# Exploring a minibinder's interface with an S24 family peptidase

Our starting design is a 70-residue minibinder that lays a short strand alongside a strand of its target, an S24 family peptidase from Candidatus Scatomorpha, and rests helices on the surrounding surface. All structures and binding outcomes here are computed predictions, not measurements.

Target sequence: MDRNWTEHIPPEGSGADYAVTVEGDELEPYIKKGAVACIKRGAEIRDGDVGLFFADGRMVFRQYCEDWAGNVYLFCVNRKRPELDIRLPKSESAPVCSFGKVLLDTEVPLP

Starting binder sequence: NKIVNVPLKELKELVKLVVETYGAVSEEEVKKVIKTKDVKKLLREYYGDDADDVINAVMYMMIRYVAAQQ

Predicted starting complex, target first:
Amino acid sequence: MDRNWTEHIPPEGSGADYAVTVEGDELEPYIKKGAVACIKRGAEIRDGDVGLFFADGRMVFRQYCEDWAGNVYLFCVNRKRPELDIRLPKSESAPVCSFGKVLLDTEVPLP
Amino acid sequence: NKIVNVPLKELKELVKLVVETYGAVSEEEVKKVIKTKDVKKLLREYYGDDADDVINAVMYMMIRYVAAQQ
């Protein structure tokens, strides 16, 4: 995952700006390990959106949620891996950097 | 919390430019280079008012770039 992110030309008509190989299992069952995620750069991230983020010192694919108190949750889409969930309390003010929204054919329910 | 949009292609170009310009070959050197006046000015040119919010993501990518060169 780390040396050079392999960017791919996204499928025509997908609406994506670029595509990236998903090297881990964090997007299963929606995108399998080793498959390609299609990403719309600059898209607004809303509750429930899946995106590519820099958070907690690393680059991760996660599902974004912000509660009413301003705490941010970056849930692992693969619910078999809940230890990968990231909680960012409001009082720890490091911003989340977004590299874009992952485009999926179906909505991922929040846990 | 604040979400900052960071275009990945431009980030990768910036990272390559900075590492190659200053000759950073280690994590320690990256941490020194990212704090310099010249690099902070460059971050402001790329990211404007968001520069301070993205600096840690830039540093992370610089470290990964340098590690990949070894």
């Amino acid at each position: 995952m780390d040396r050079n992110w392999t960017e791919h030309i996204p499928p025509e008509g997908s609406g994506a700006d670029y595509a990236v190989t998903v090297e881990g299992d964090e997007l299963e069952p929606y995108i399998k390990k080793g498959a390609v995620a299609c990403i719309k750069r600059g898209a607004e991230i809303r509750d429930g959106d899946v995106g590519l983020f820099f958070a907690d010192g690393r680059m991760v694919f996660r599902q974004y949620c912000e509660d009413w108190a301003g705490n941010v949750y970056l849930f692992c889409v693969n619910r078999k891996r809940p230890e990968l969930d990231i909680r960012l309390p409001k009082s720890e003010s490091a911003p989340v950097c977004s590299f874009g929204k992952v485009l999926l054919d179906t909505e991922v329910p929040l846990p | 919390n604040k979400i900052v949009n960071v275009p990945l292609k431009e980030l990768k170009e910036l990272v390559k430019l900075v590492v190659e310009t200053y000759g950073a070959v280690s994590e320690e050197e990256v941490k020194k280079v990212i704090k310099t006046k010249d690099v902070k000015k460059l971050l402001r040119e790329y990211y404007g008012d968001d520069a301070d919010d993205v600096i840690n993501a830039v540093m992370y990518m610089m470290i990964r770039y340098v590690a990949a060169q070894q």

The binder's K2, V4 and V6 make backbone hydrogen bonds along the target strand carrying V96 and S98, while its I3 sits against target I45 and Y64. In the binder's first helix, L8 and L11 meet target F99, and E10 and K12 form salt bridges with target R41 and E7, respectively. Its fourth helix runs past the target's P95, C97, F54 and M59.

Each design below mutates the best one so far, which we call the template.

## 1. V6Y

Modelled with the target, the V6Y design appears to be a weaker binder than the template. Binder V6, in the loop just after the strand, nestles against target C97 and F99 and makes a backbone hydrogen bond with target S98. With tyrosine, the binder cannot be placed reliably, perhaps because the ring needs too much room. Valine stays.

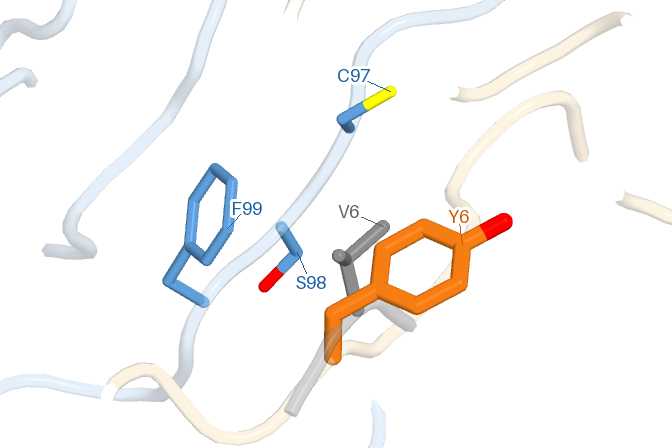
V6Y beside target C97, S98 and F99, with the old side chain in gray, the new one in orange and target residues in blue. Throughout, dashed lines are the polar contacts of just the one model drawn; the discussion ignores those that don't recur across predictions.

## 2. D53E

The predicted affinity with D53E roughly equals the template's. Binder D53, in the fourth helix, leans on target P95, and glutamate does likewise. It keeps the negative charge, and its extra methylene seems to reach nothing useful. The template is unchanged.

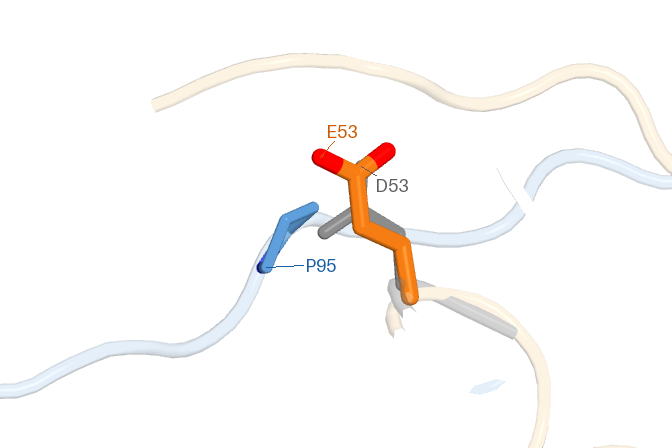
D53E next to target P95.

## 3. L8G

L8G likely leaves binding neither much tighter nor much looser. In the first helix, binder L8 touches the target's aromatic W5, Y18 and F99, whereas glycine only grazes target R41. Binder E10 also loses its salt bridge to that arginine, while binder K12 settles against target E7. The contacts do not explain why removing so much costs so little. The mutation is not kept.

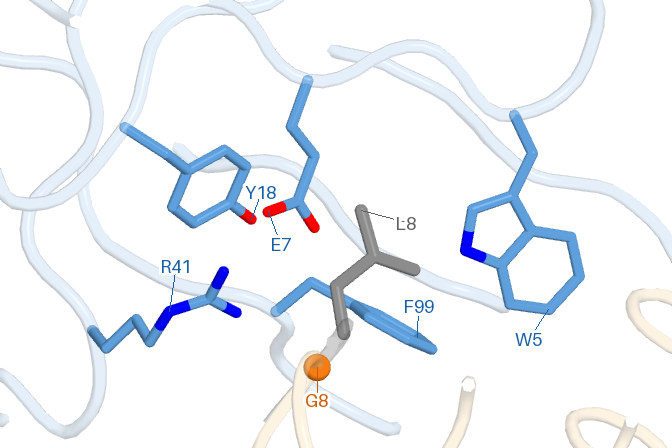
L8G among target W5, E7, Y18, R41 and F99.

## 4. N56G

With N56G, predicted binding improves. Binder N56, in the fourth helix, makes only glancing contact with target F54, as does glycine. Elsewhere, binder L8 loses touch with target W5, and the salt bridge from binder E10 to target R41 disappears. None of this accounts for the gain, especially as glycine usually destabilizes helices. N56G becomes the template.

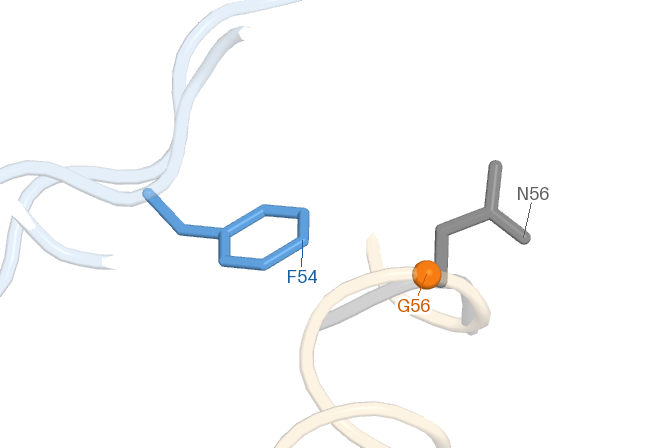
N56G near target F54.

## 5. K2E

K2E is predicted to weaken the association relative to the new template. Binder K2 belongs to the strand, resting on target P95 and pairing its backbone with target V96. Glutamate leaves no dependable model of the complex. Reversing the charge may disfavor the strand pairing, though the lysine has no salt bridge with the target to lose. Lysine stays.

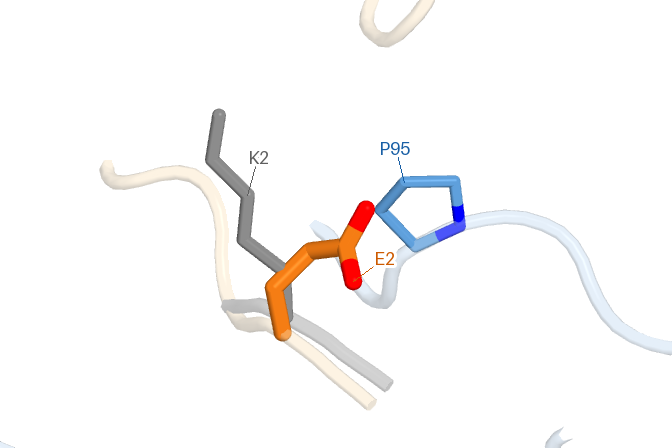
K2E alongside target P95.

## 6. A57S

The A57S design is expected to associate far less readily than the template. Binder A57 points its methyl group from the fourth helix at target F54. With serine, no convincing bound arrangement emerges. A hydroxyl probably suits this greasy surface poorly, since it would shed water without finding a new hydrogen-bond partner. The mutation is dropped.

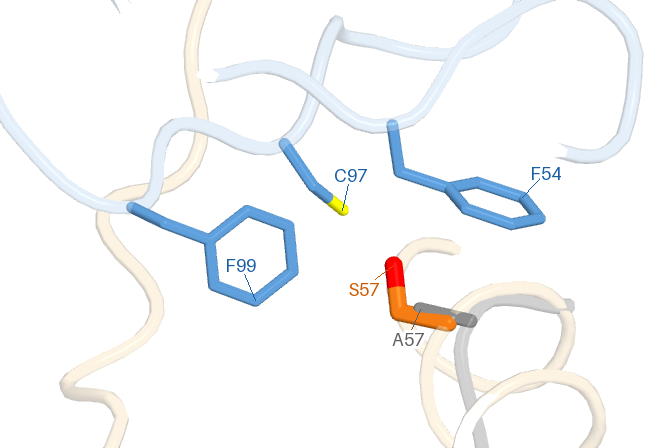
A57S facing target F54, C97 and F99.

## 7. V6P

In the modelled complex, V6P looks like a much weaker binder. Valine's contacts with target C97, S98 and F99 give way to an uncertain placement of the whole binder. Proline has no backbone NH to donate and restricts the chain's shape, so it plausibly disrupts the pairing with target S98 as well as the side-chain fit. The template keeps valine.

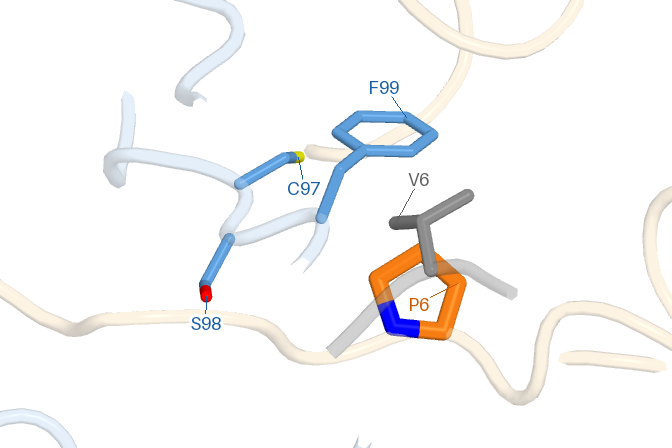
V6P by target C97, S98 and F99.

## 8. A57L

The computed affinity with A57L far exceeds the template's. Where alanine reaches only target F54, leucine spans target F54, C97 and F99. Binder V54 eases away from target C97, and binder N1 loses a hydrogen bond to the backbone of target L88. Together with the serine result, this suggests a hydrophobic hollow that alanine leaves partly empty. A57L joins N56G in the template.

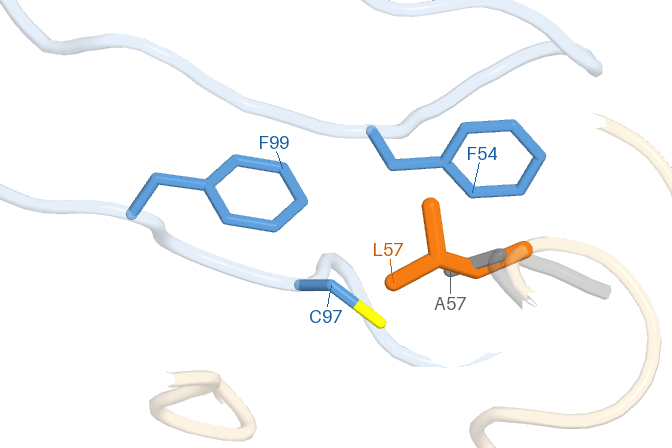
A57L facing target F54, C97 and F99.

## 9. L8W

L8W likely makes a far looser binder. In this template, binder L8 lies against target E7, Y18 and F99, but with tryptophan the binding geometry is unresolved. Since glycine is tolerated here in the starting design, the position seems more sensitive to excess bulk than to lost contact. Leucine stays.

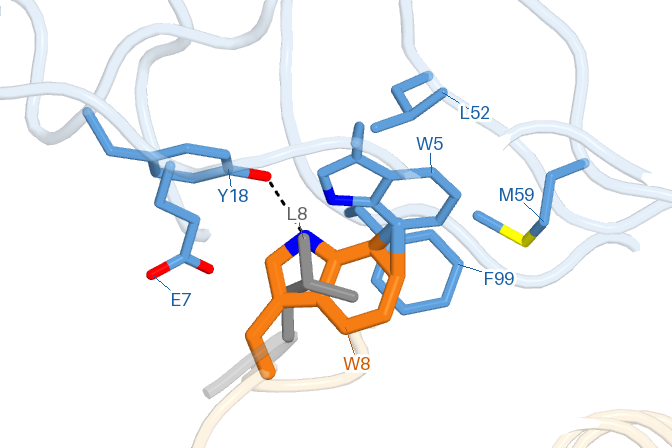
L8W among target W5, E7, Y18, L52, M59 and F99.

## 10. D53Y

With D53Y, predicted binding weakens sharply. Tyrosine still rests on target P95, as aspartate does, while binder L8 loses contact with target Y18. Given that glutamate is tolerated, the lost charge or the bulky ring may be responsible, but the local contacts do not settle it. Aspartate stays.

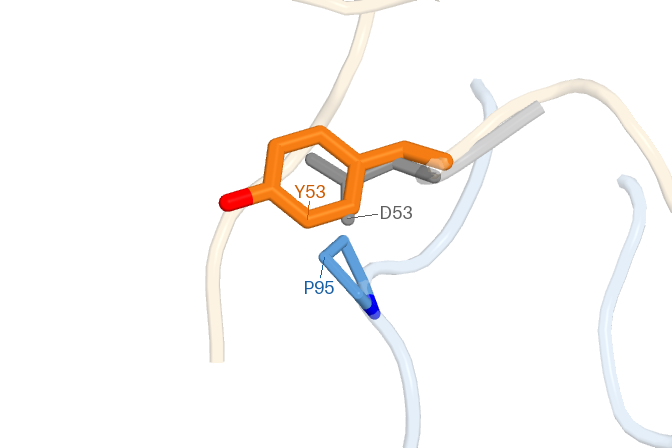
D53Y next to target P95.

## 11. V6Y

On the template carrying N56G/A57L, V6Y is predicted to weaken the association greatly. Valine still holds its place against target C97, S98 and F99, and tyrosine again yields no trustworthy complex. Fuller packing from binder L57 on the same patch apparently does nothing to accommodate a ring here. The template is unchanged.

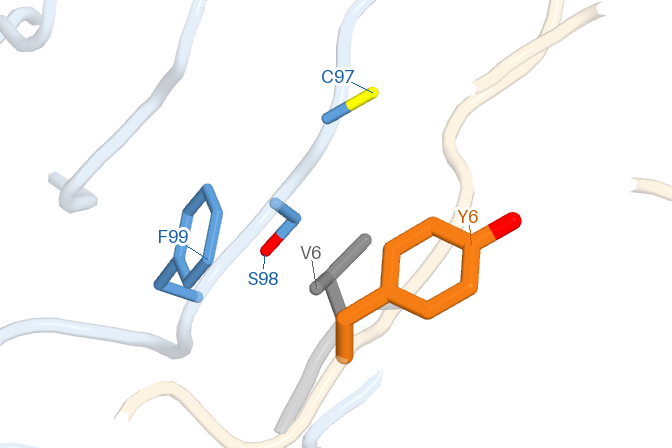
V6Y with target C97, S98 and F99.

## 12. V6L

The V6L design is expected to associate much less readily than the template. Leucine preserves valine's contacts with target C97 and F99 and the backbone bond to target S98. Nearby, binder K12 loses its salt bridge to target E7, which gains a hydrogen bond from the backbone of binder K9. With tyrosine and proline also disfavored, valine's compact, beta-branched shape seems to matter, and it stays.

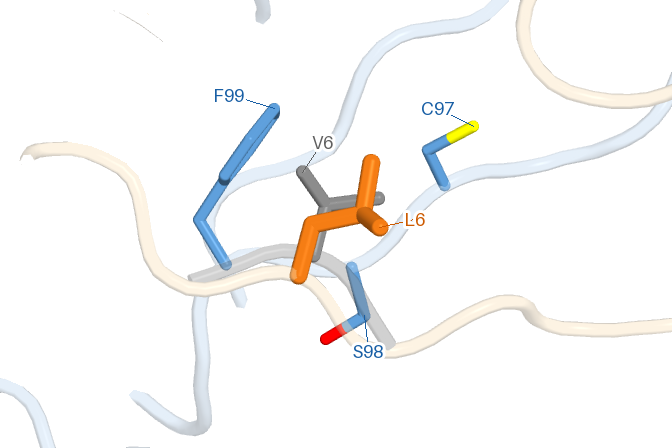
V6L against target C97, S98 and F99.

## 13. R64Q

Modelled with the target, R64Q appears to be a much stronger binder. Binder R64, in the fourth helix, only brushes target D2. Glutamine lies against target R3 and hydrogen bonds to it, while binder M61 gains contact with target W5 and binder A67 with target R3. Removing a positive charge near that arginine may let the target's N-terminal loop settle against the helix. R64Q enters the template.

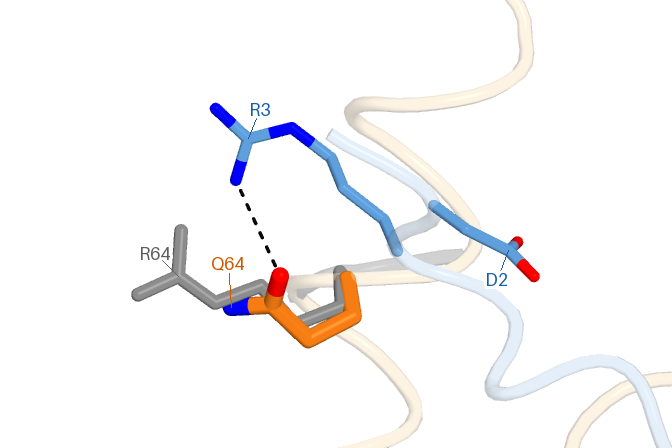
R64Q near target D2 and R3.

## 14. N1G

The predicted affinity with N1G about matches the template's. At the binder's tip, N1 hydrogen bonds to target E66 and the backbone of target G70, and touches target V72. Glycine offers only a backbone hydrogen bond to target E66, but binder K2 regains its backbone pairing with target V96, which may offset the losses. Asparagine stays.

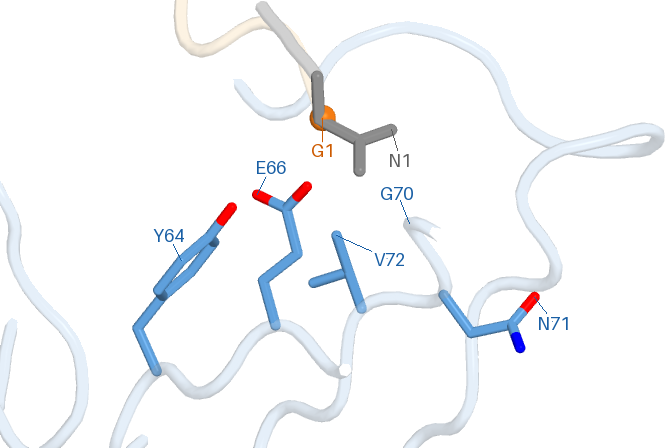
N1G among target Y64, E66, G70, N71 and V72.

## 15. A68I

A68I likely makes the binder no tighter or looser to speak of. Near the end of the fourth helix, alanine skims target R3 and N4, and isoleucine makes fuller contact with them. Adding hydrophobic surface against these polar loop residues probably earns little. The mutation is not carried forward.

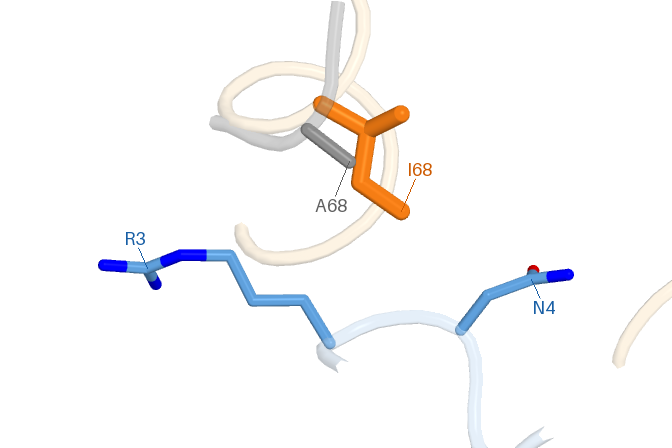
A68I beside target R3 and N4.

## 16. V54F

With V54F, computed binding falls steeply. Binder V54, in the fourth helix, now scarcely reaches target C97. Phenylalanine closes that gap, and binder K2 pairs with target V96 again, but binder N1 loses target G70 and V72, and binder L8 loses target Y18. The ring may buy its contact by shifting the rest of the binder. Valine stays.

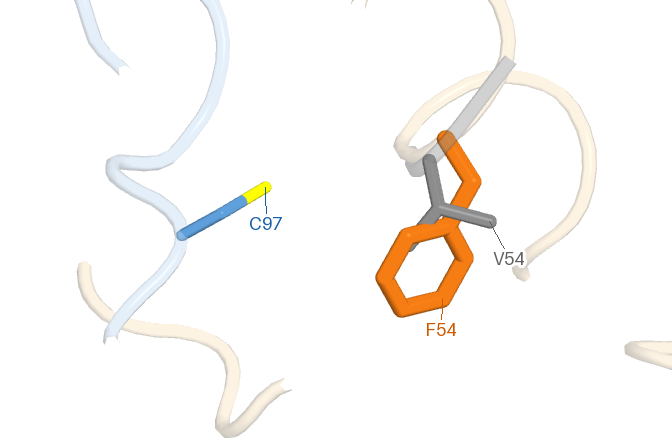
V54F next to target C97.

## 17. M61L

M61L is predicted to weaken the association substantially. Binder M61 extends from the fourth helix onto target W5, whereas leucine hardly reaches target W5 or M59. Binder Q64 loses its hydrogen bond to target R3, and target E7 trades its salt bridge with binder K12 for a bond to the backbone of binder K9. Methionine's longer, flexible chain may help hold this target loop in place, and the template keeps it.

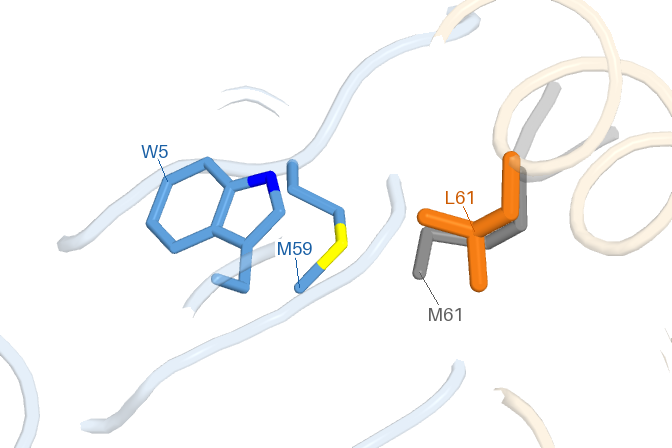
M61L near target W5 and M59.

## 18. Y60T

The Y60T design is expected to associate far less readily than the template. Binder Y60, also in the fourth helix, covers target F54, R58 and M59, of which threonine retains only F54. Binder M61 loses target W5, binder Q64 loses its hydrogen bond to target R3, and target E7 again swaps its salt bridge for a bond to binder K9. The broad ring seems to support the neighboring contacts too. Tyrosine stays.

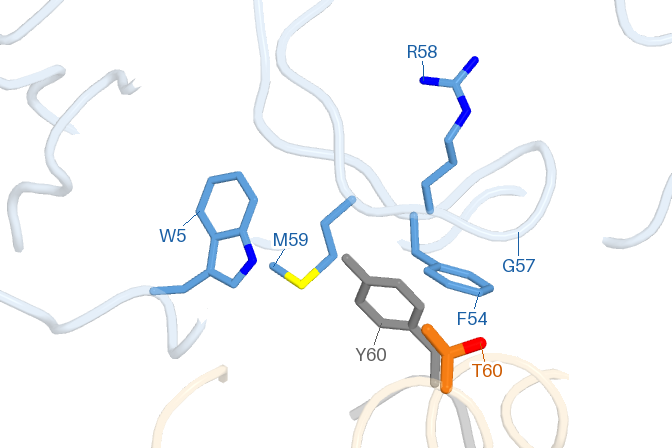
Y60T among target W5, F54, G57, R58 and M59.

## What this target wants from a binder

The best design overall is N56G/A57L/R64Q. It has a confidently modelled interface and is predicted to bind far better than the starting design.

Final binder sequence: NKIVNVPLKELKELVKLVVETYGAVSEEEVKKVIKTKDVKKLLREYYGDDADDVIGLVMYMMIQYVAAQQ

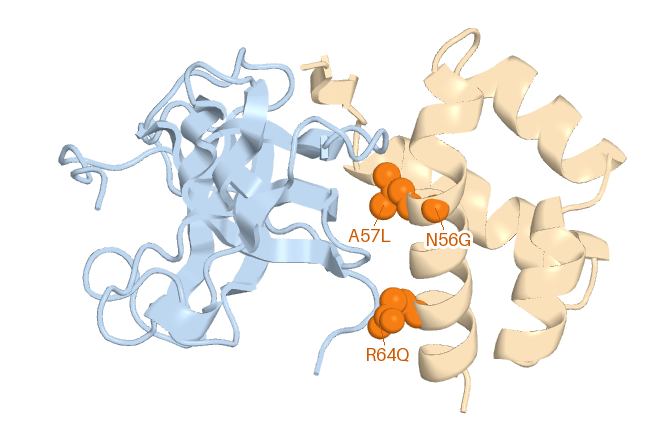
The final complex, with the target in pale blue, the binder in pale orange and the N56G/A57L/R64Q changes as orange spheres.

The predictions favor a binder that pairs a short strand with target V96 and S98 and covers the hydrophobic patch formed by target F54, C97 and F99. On the binder, that means compact valine at position 6, leucine in preference to a small or polar residue at 57, and a broad tyrosine at 60. Toward the target's W5 and R3, they favor flexible methionine at binder position 61 and neutral, hydrogen-bonding glutamine at 64. Glycine is preferred to asparagine at binder position 56, for reasons the contacts leave open.

The predictions disfavor large aromatic rings at binder positions 6, 8, 53 and 54, proline at 6 and glutamate at 2. Even the conservative-looking V6L and M61L carry large predicted costs. By contrast, trimming binder position 1 or 8 to glycine, lengthening the acid at 53 or adding isoleucine at 68 makes little computed difference, so a contact in the model is not enough to show that a side chain carries the interface.